Target, the medium/long-chain acyl-CoA thioesterase YigI from Planctomycetota (possibly a single domain of it): MRIYDFLGIRVDSAGGRKARLRLPWRPELTQPLGYVHGGIIATLADAAAGWALFPEVERAEGCTTLQMQVNFLAPVVKTDMVAVAKIVRLGRTTALMDVEVKTGRTLCAKALVTYHIKR
Starting binder, a nanobody of 118 residues: QVQLQESGGGLVQAGGSLRLSCAASGTISDFDVMGWYRQAPGKERELVAGILSDGVTLYADSVKSRFTISRDNAKNTVYLQMNSLKPEDTAVYYCAAYYMGSDFKIYWGQGTQVTVSS

Predicted complex (target, then binder):
């Protein structure tokens, strides 16, 4: 089972060096204090980065996440998340994406995600 | 291994239509995204259209409303219906198929020529 289908991650749009993804809230996504687990938020951010990048690579065999830094800025409690990723830099062998994760108007995480582009 | 076979290219007059097909074969057949890129002479390859396994479609602005992507999951085939063709649509069209995740894997077809005469 692919992790995005398992978690319920949905793609709203991708293209123009951006992507918008959403993850509907479910109790299975939470840690013991009732917050959505930080690992789930990180997974959503990484997915959004990949979806922003995939339309922009050509003559590549694929891409892999090389590094991700995530700052968790607010807890997520019983609310859906939306991630918007934008390509900051697209090079021959690496790409850097900036991801903002929000619940409603609240910024709950900010990530920088670097992908390796295998050519 | 995966092979992508494009068909349906050719010469067509401006205003005409073509339907491209891309059939995937091999040991892996449940791609997350299938789609089409094109490369005109002297230009970089660009995304034309993509379709996700859940039916969500993506289009380049330049082809929106004129092109329609569809997928037949039983045949593991993606189609690009190209209507109202313009000379600027002339390019080699490449099929692509993707496994998506934090890492993604891309498979490419060999390309099919589309030429739109004025």
């Amino acid at each position: 089972m692919r992790i995005y289908d398992f978690l319920g991650i949905r793609v709203d749009s991708a293209g123009g060096r951006k992507a918008r993804l959403r993850l509907p809230w479910r109790p299975e996504l939470t840690q013991p204090l009732g917050y959505v687990h930080g690992g789930i938020i990180a997974t959503l951010a990484d997915a959004a980065a990949g979806w922003a990048l995939f339309p922009e690579v050509e003559r590549a065999e694929g891409c892999t996440t090389l590094q991700m830094q995530v700052n968790f800025l607010a807890p997520v409690v019983k609310t859906d998340m939306v991630a918007v990723a934008k390509i900051v830099r697209l090079g021959r062998t690496t790409a850097l994406m900036d991801v903002e994760v929000k619940t409603g108007r609240t910024l709950c995480a900010k990530a920088l995600v670097t992908y390796h582009i295998k050519r | 291994q995966v092979q992508l076979q494009e068909s349906g290219g050719g010469l067509v007059q401006a205003g005409g239509s073509l339907r491209l097909s891309c059939a995937a074969s091999g040991t892996i057949s449940d791609f997350d995204v299938m789609g089409w890129y094109r490369q005109a002479p002297g230009k970089e390859r660009e995304l034309v259209a993509g379709i996700l396994s859940d039916g969500v479609t993506l289009y380049a602005d330049s082809v929106k409303s004129r092109f329609t992507i569809s997928r037949d999951n039983a045949k593991n085939t993606v189609y690009l219906q190209m209507n109202s063709l313009k000379p600027e649509d002339t390019a080699v069209y490449y099929c692509a198929a993707y496994y998506m995740g934090s890492d993604f894997k891309i498979y490419w077809g060999q390309g099919t020529q589309v030429t739109v005469s004025s």

The binding site on YigI centers on a greasy patch formed by the target's Trp51, Phe54 and Pro55, with Gly50 beside it. Along one side runs a strand, Glu61 to Thr65, whose backbone is open to hydrogen bonding. Around the rest lie the N-terminal residues Met1 to Asp5, the strand from Arg10 to Ala14, and a loop carrying Glu58 and Arg59. In the starting binder, CDR3 covers most of this surface, CDR1 and CDR2 reach the patch and the strand near Val11, and a few framework residues touch the Glu58 loop. Residues are numbered sequentially along each chain, not by an antibody scheme. Both the structures and the outcomes below are computed, not measured: they rest on how a model scores each interface. The incumbent is the best design so far, at first the starting binder.

### Mutant 1: Leu58, Met100, Gly101, Asp103

As long as Leu58→Val/Met100→Thr/Gly101→Met/Asp103→Thr is included, the binder is predicted to underperform the incumbent by a wide margin, so the incumbent stays. In the incumbent, CDR2 Leu58 lies against the target's Ala14 and Phe54, and CDR3 Met100 against its Trp51 and Phe54. The backbone of Gly101 hydrogen-bonds to the target's Tyr4, and the Asp103 side chain to the backbone of its Thr65. The model cannot place the mutant reliably, so its new contacts are unknown. Thr100 is probably too polar for the greasy patch.

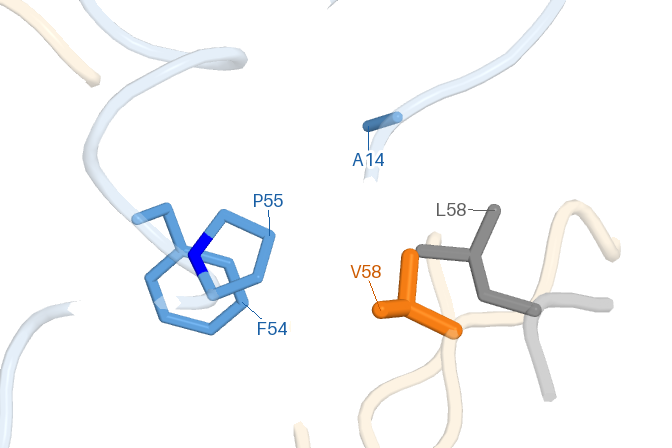
Close-up of Leu58→Val, with the old side chain in gray, the new one in orange and the target's Ala14, Phe54 and Pro55 in blue. The close-ups each come from a single predicted structure, whose polar contacts are dashed; some don't hold up in repeat predictions, and the text doesn't count them.

### Mutant 2: Met100, Ile106

Predicted interface score for Met100→Tyr/Ile106→Asn against YigI: likely far worse than that of the incumbent, which is retained. Ile106, in CDR3, rests on the target's Ala60, Glu61 and Gly62 and pairs backbone to backbone with Glu61. Met100 covers the target's Trp51 and Phe54. No dependable pose emerges for the mutant. Asn106 plausibly costs greasy surface, though the two replacements cannot be separated.

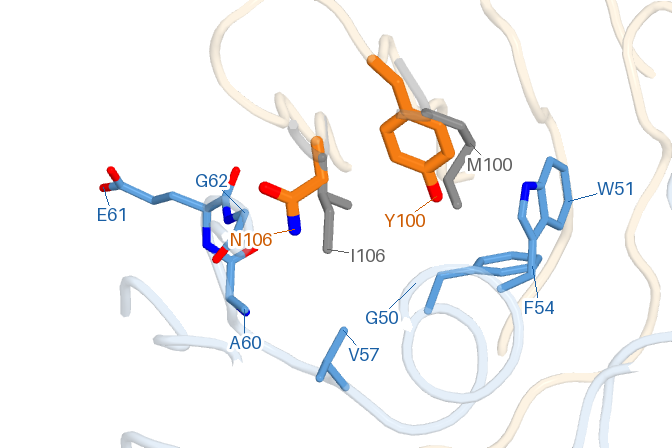
Close-up of Met100→Tyr/Ile106→Asn laid onto the earlier design's pose, with the target's Gly50, Trp51, Phe54, Val57, Ala60, Glu61 and Gly62.

### Mutant 3: Asp30, Met100, Ser102, Asp103

Taken alone, the Asp30→Glu/Met100→Lys/Ser102→Ile/Asp103→Lys mutant may well bind the target far less tightly than the incumbent, by this prediction, and it is not carried forward. Asp30, in CDR1, only grazes the target's Arg2. In CDR3, the Ser102 backbone hydrogen-bonds to the target's Thr65 and Tyr115, next to Asp103 and its bond to the Thr65 backbone. The mutant's own contacts cannot be read with confidence. A likely problem is the charge that Lys100 brings to the patch of Trp51 and Phe54.

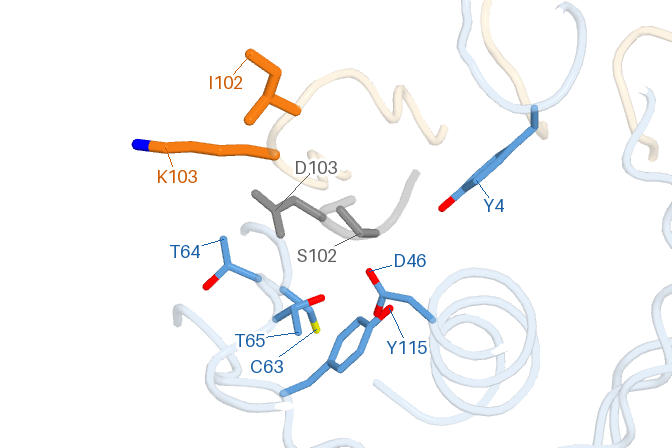
Close-up of Ser102→Ile/Asp103→Lys laid onto the earlier design's pose, with the target's Tyr4, Asp46, Cys63, Thr64, Thr65 and Tyr115.

### Mutant 4: Asp32, Ser102

In silico, Asp32→Ser/Ser102→Thr should lower affinity for the target, and the incumbent stands. Asp32, in CDR1, makes slight contact with the target's Arg2, while Ser102 bonds through its backbone to the target's Thr65 and Tyr115. The modelled position of the mutant is uncertain. Ser32 removes a negative charge near a positive one, which may contribute.

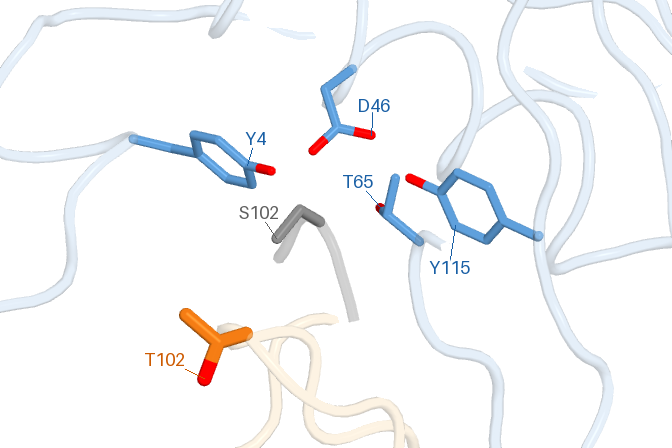
Close-up of Ser102→Thr laid onto the earlier design's pose, with the target's Tyr4, Asp46, Thr65 and Tyr115.

### Mutant 5: Val33, Leu52, Met100, Lys105

As long as Val33→Trp/Leu52→Phe/Met100→Phe/Lys105→Tyr is included, the binder is expected to fall far short of the incumbent, which remains. CDR1 Val33 and CDR3 Met100 both touch the target's Trp51 and Phe54; CDR2 Leu52 touches its Val11 and Trp51. Lys105 brushes the target's Glu61 and Gly62. The model offers no trustworthy pose. Three larger aromatic side chains around Trp51 may simply be too bulky.

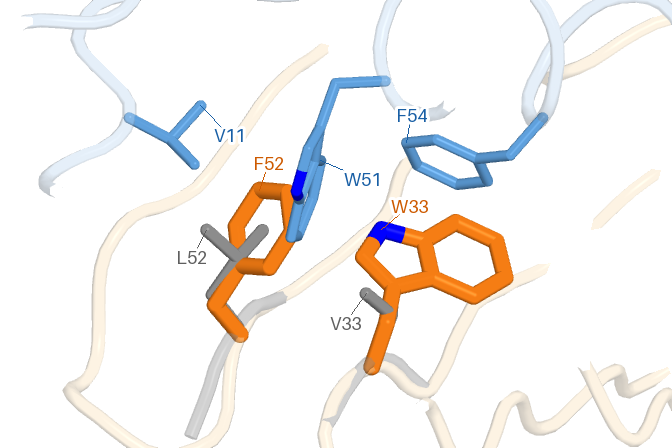
Close-up of Val33→Trp/Leu52→Phe laid onto the earlier design's pose, with the target's Val11, Trp51 and Phe54.

### Mutant 6: Asp32, Phe104

Predicted interface score for Asp32→Glu/Phe104→Glu against YigI: likely far worse than that of the incumbent, which is kept. Phe104 is the most deeply engaged CDR3 residue, lying against the target's Gly50, Leu53, Phe54, Val57, Gly62, Cys63 and Tyr115 and pairing with the Cys63 backbone. Asp32 only skims Arg2, and Glu32 keeps its charge. The mutant's pose is unreliable, but a charged Glu104 is probably a poor match for such greasy surroundings.

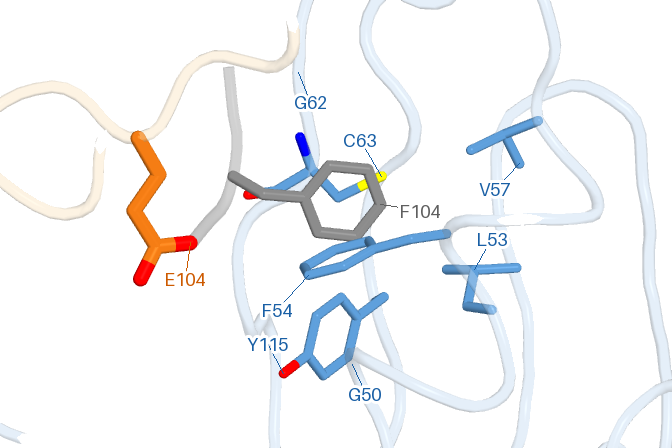
Close-up of Phe104→Glu, with the target's Gly50, Leu53, Phe54, Val57, Gly62, Cys63 and Tyr115.

### Mutant 7: Asp32, Leu58

Taken alone, the Asp32→Thr/Leu58→Ile mutant may well bind the target less tightly than the incumbent, according to the model, and it is set aside. Asp32 sits at the edge of the target's Arg2, and Leu58 rests on its Ala14 and Phe54. Where the new side chains settle is unclear. Ile58 is as greasy as Leu and of the same size, so the lost charge at position 32 may matter more, but this pair cannot settle it.

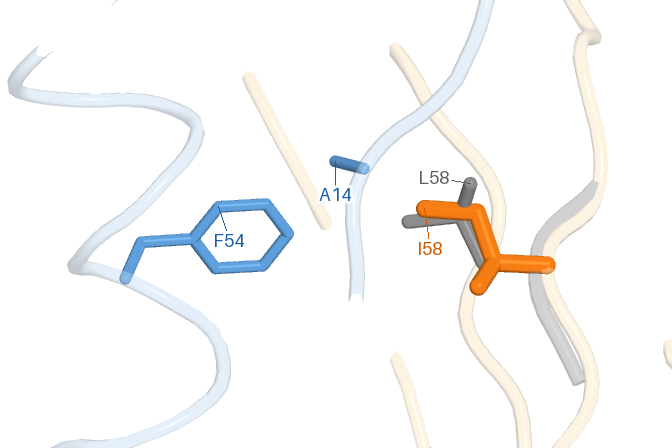
Close-up of Leu58→Ile laid onto the earlier design's pose, with the target's Ala14 and Phe54.

### Mutant 8: Tyr98, Gly101

In silico, Tyr98→Ser/Gly101→Tyr should strongly lower affinity for the target, leaving the incumbent in place. CDR3 Tyr98 lies against the target's Phe54, and the Gly101 backbone bonds to its Tyr4. The mutant has no pose worth interpreting. Ser98 is small and polar, so it probably covers Phe54 poorly.

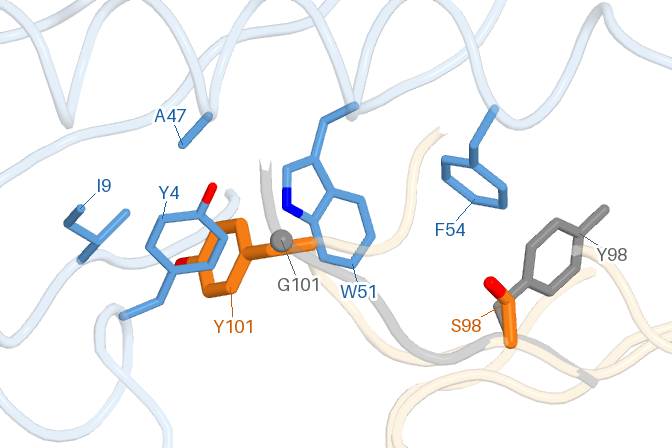
Close-up of Tyr98→Ser/Gly101→Tyr laid onto the earlier design's pose, with the target's Tyr4, Ile9, Ala47, Trp51 and Phe54.

### Mutant 9: Leu52, Phe104

As long as Leu52→Thr/Phe104→Ile is included, the binder is predicted to outbind the incumbent by a wide margin, and this mutant becomes the new incumbent. Thr52 keeps its contact with the target's Trp51 but leaves Val11. Ile104 retains Gly50, Cys63 and the backbone pairing with Cys63, while giving up Leu53, Phe54, Val57, Gly62 and Tyr115. The binder's Arg45 and Trp108 now also meet the target's Arg59, and Ser102 loses a backbone bond to Thr65. Contacts at the replaced positions shrink, so they do not explain the gain.

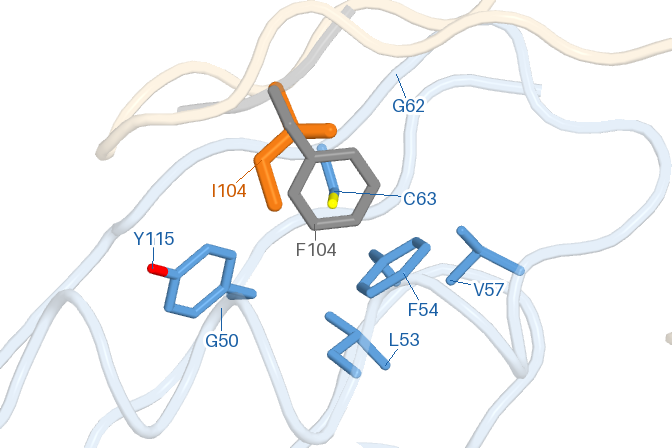
Close-up of Phe104→Ile, with the target's Gly50, Leu53, Phe54, Val57, Gly62, Cys63 and Tyr115.

### Mutant 10: Tyr98, Ile104

Predicted interface score for Tyr98→Phe/Ile104→Leu against YigI: likely far worse than that of the incumbent, which holds. Phe98 still covers the target's Phe54. Leu104 keeps the backbone pairing with Cys63 but trades its side-chain contacts with Gly50 and Cys63 for one with Phe54. The whole pose also changes. Leu and Ile are equally greasy, so shape may be what counts at position 104.

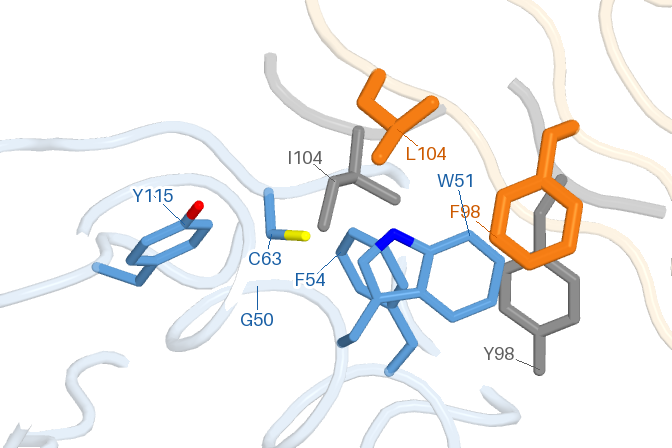
Close-up of Tyr98→Phe/Ile104→Leu, with the target's Gly50, Trp51, Phe54, Cys63 and Tyr115.

### Mutant 11: Tyr98, Met100, Gly101, Ser102

Taken alone, the Tyr98→Met/Met100→Phe/Gly101→Glu/Ser102→Asp mutant may well bind the target far less tightly than the incumbent, the model suggests, and it goes no further. Met98 reaches the target's Trp51 as well as Phe54, but Phe100 leaves both and merely grazes Arg2. Asp102 loses the backbone bonds that Ser102 makes to Thr64 and Thr65. The pose shifts, and the binder's Asp32 exchanges its contacts with Met1 for a salt bridge to Arg2. The lost bonds at position 102 probably outweigh that gain.

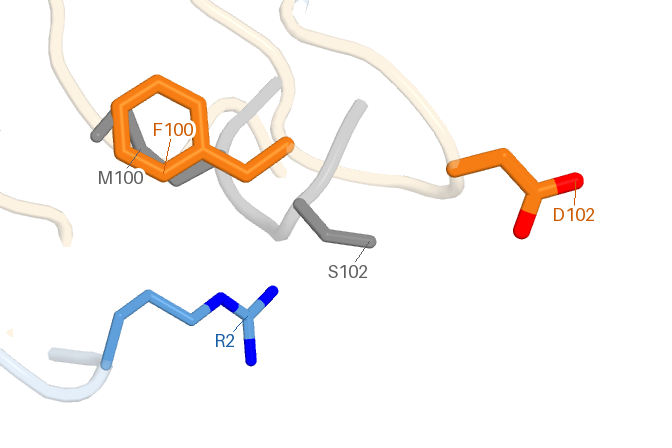
Close-up of Met100→Phe/Ser102→Asp, with the old binder laid onto the new pose and the target's Arg2.

### Mutant 12: Met34, Thr52, Tyr98, Tyr99

In silico, Met34→Thr/Thr52→Leu/Tyr98→Phe/Tyr99→Arg should lower affinity for the target, and the incumbent remains. Leu52 regains the target's Val11 while keeping Trp51, and Phe98 stays on Phe54. Positions 34 and 99 have no steady contact with the target before or after. Elsewhere, the binder's Tyr37 loses a bond to the Pro55 backbone and its Arg45 leaves Arg59, while Leu47 gains Pro55. These changes do not clearly account for the result.

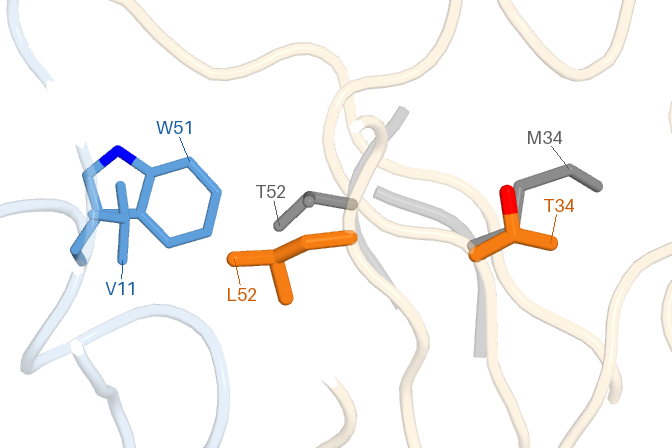
Close-up of Met34→Thr/Thr52→Leu, with the target's Val11 and Trp51.

### Mutant 13: Leu58, Met100, Ser102, Asp103

As long as Leu58→Tyr/Met100→Leu/Ser102→Asp/Asp103→Phe is included, the binder is predicted to trail the incumbent badly, so nothing is carried forward. In the incumbent, Leu58 touches the target's Ala14, Met100 covers Trp51 and Phe54, Ser102 bonds through its backbone to Thr64 and Thr65, and Asp103 sits against Thr64. The mutant's placement is too uncertain to compare. A greasy Phe103 may suit polar Thr64 poorly.

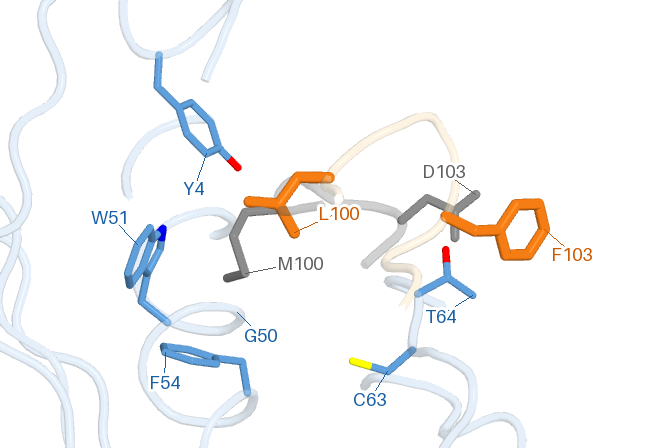
Close-up of Met100→Leu/Asp103→Phe laid onto the earlier design's pose, with the target's Tyr4, Gly50, Trp51, Phe54, Cys63 and Thr64.

### Mutant 14: Tyr98, Lys105

Predicted interface score for Tyr98→Asn/Lys105→Pro against YigI: likely far worse than that of the incumbent, which survives. Tyr98 lies on the target's Phe54, and Lys105 lightly touches Glu61 and Gly62. The model reaches no firm pose. Asn98 is polar and smaller, probably a weak partner for Phe54.

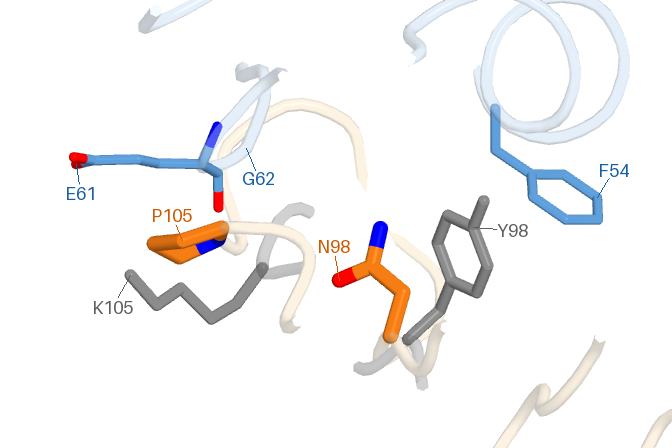
Close-up of Tyr98→Asn/Lys105→Pro laid onto the earlier design's pose, with the target's Phe54, Glu61 and Gly62.

### Mutant 15: Asp54, Val56, Tyr98, Ile106

Taken alone, the Asp54→Gln/Val56→Thr/Tyr98→Leu/Ile106→Tyr mutant may well bind the target more tightly than the incumbent, by the model's estimate, and it takes over as incumbent. In CDR2, Gln54 replaces an Asp without steady contact and now touches the target's Met1, bonding to Asp5 and the Ile9 backbone; the Thr56 side chain bonds to the Val11 backbone. Leu98 stays on Phe54. Tyr106 keeps all of Ile106's contacts and adds Phe54, including a bond to its backbone. The added polar and aromatic contacts plausibly help, but the share of each replacement is unknown.

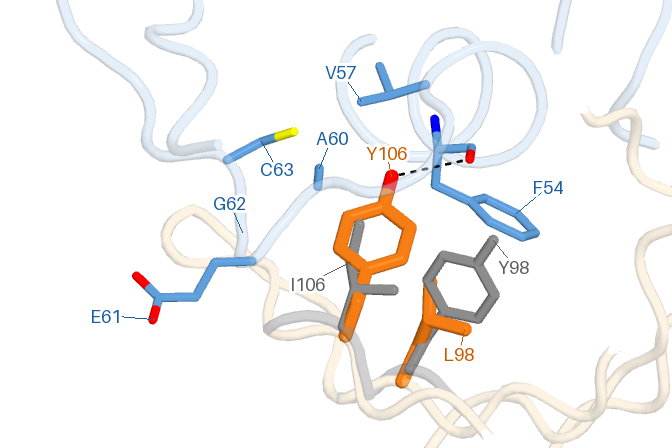
Close-up of Tyr98→Leu/Ile106→Tyr, with the target's Phe54, Val57, Ala60, Glu61, Gly62 and Cys63.

### Mutant 16: Gly101, Lys105

In silico, Gly101→Ile/Lys105→Asn should strongly lower affinity for the target, and the incumbent stays. Ile101 loses the backbone bond to the target's Tyr4 and only skims Arg2 and Ile3. Asn105 grazes Glu61 and Gly62, as Lys105 does. Nearby, Ser102 loses its backbone pairing with Thr65, and Asp103 its bond to Thr64. The bulk of Ile101, where Gly has no side chain, may disturb this stretch.

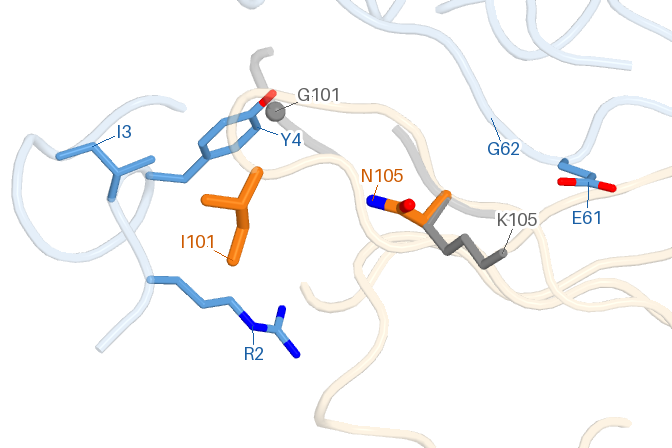
Close-up of Gly101→Ile/Lys105→Asn, with the target's Arg2, Ile3, Tyr4, Glu61 and Gly62.

### Mutant 17: Val33, Ser53, Ser102, Ile104

As long as Val33→Pro/Ser53→Tyr/Ser102→Phe/Ile104→Arg is included, the binder is expected to perform far worse than the incumbent, which is unchanged. Val33 touches the target's Trp51 and Phe54, Ser53 skims Met1, and Ser102 pairs with the Thr65 backbone. Ile104 rests on Gly50, Cys63 and Tyr115. The mutant's pose is not dependable. Arg104 probably places a charge where a greasy side chain fits.

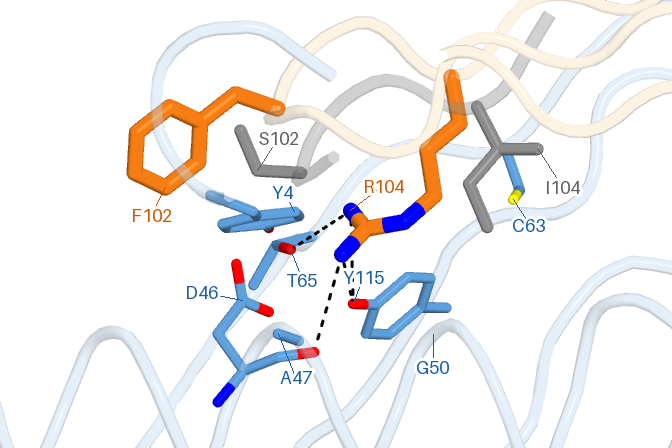
Close-up of Ser102→Phe/Ile104→Arg, with the target's Tyr4, Asp46, Ala47, Gly50, Cys63, Thr65 and Tyr115.

### Mutant 18: Leu98, Asp103

Predicted interface score for Leu98→Phe/Asp103→Ile against YigI: likely worse than that of the incumbent. Phe98 still covers the target's Phe54, but Ile103 loses Asp103's hydrogen bond to Thr64 and only brushes Cys63 and Thr64. The binder's Leu47 and Leu58 leave Phe54, and Gly101 loses its bond to Tyr4. Greasy Ile103 cannot replace the polar contact of Asp, a likely part of the loss.

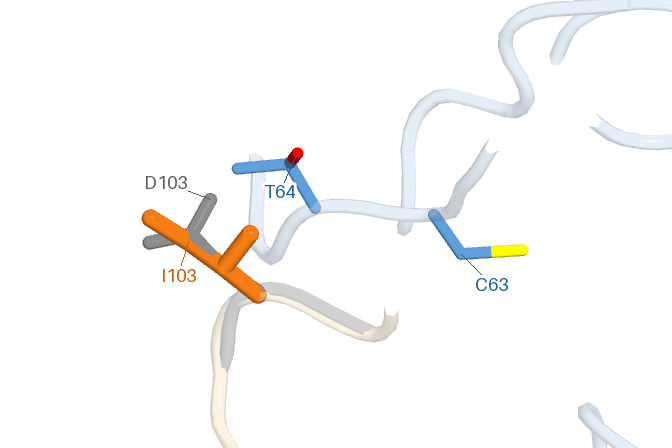
Close-up of Asp103→Ile, with the target's Cys63 and Thr64.

### The best design

The best design overall is mutant 15, predicted to be far better than the starting binder. It carries six replacements: Leu52→Thr, Asp54→Gln, Val56→Thr, Tyr98→Leu, Phe104→Ile and Ile106→Tyr.

Final sequence: QVQLQESGGGLVQAGGSLRLSCAASGTISDFDVMGWYRQAPGKERELVAGITSQGTTLYADSVKSRFTISRDNAKNTVYLQMNSLKPEDTAVYYCAALYMGSDIKYYWGQGTQVTVSS

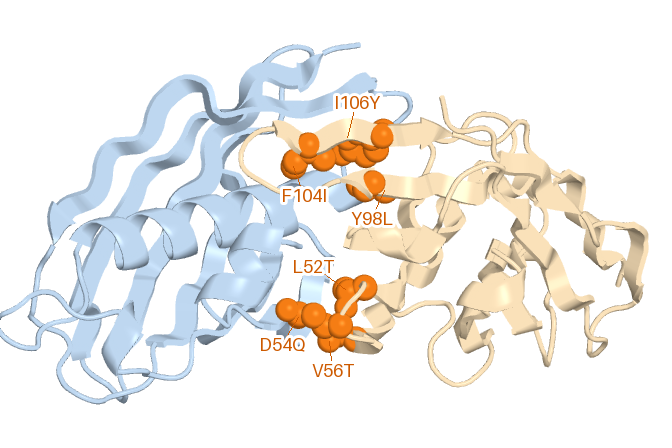
The whole final complex, with the target in pale blue, the binder in pale orange and the side chains that differ from the start as orange spheres.

### What this target wants from a binder

The predictions favor a greasy center with polar contacts around it. Every mutant combines replacements, so no position's effect is isolated.

Against the target's Trp51 and Phe54, they favor Val33, Leu58, Leu98 and Met100. Small polar residues at 98 appear only in far weaker mutants, and Phe98 only in weaker ones. Every change tried at Met100, whether polar, charged, aromatic or greasy, falls in a far weaker mutant. At position 104, Ile is favored beside Gly50 and Cys63; Glu, Arg and even Leu coincide with large losses. Tyr106 is favored over Ile, and Asn106 appears only in a far weaker mutant.

Around this center, Thr52, Gln54 and Thr56 belong to the favored CDR2, the last two bonding to the target's N-terminal region and Val11 strand. In CDR3, Gly101, Ser102 and Asp103 are best left alone: the first two bond through their backbones to Tyr4 and Thr65, the third through its side chain to Thr64, and every mutant that alters them is predicted to be weaker. Asp32, near Met1 and Arg2, is also best kept.

What to avoid, then, is charge at positions 100 and 104, small polar side chains at 98, and added bulk at 101.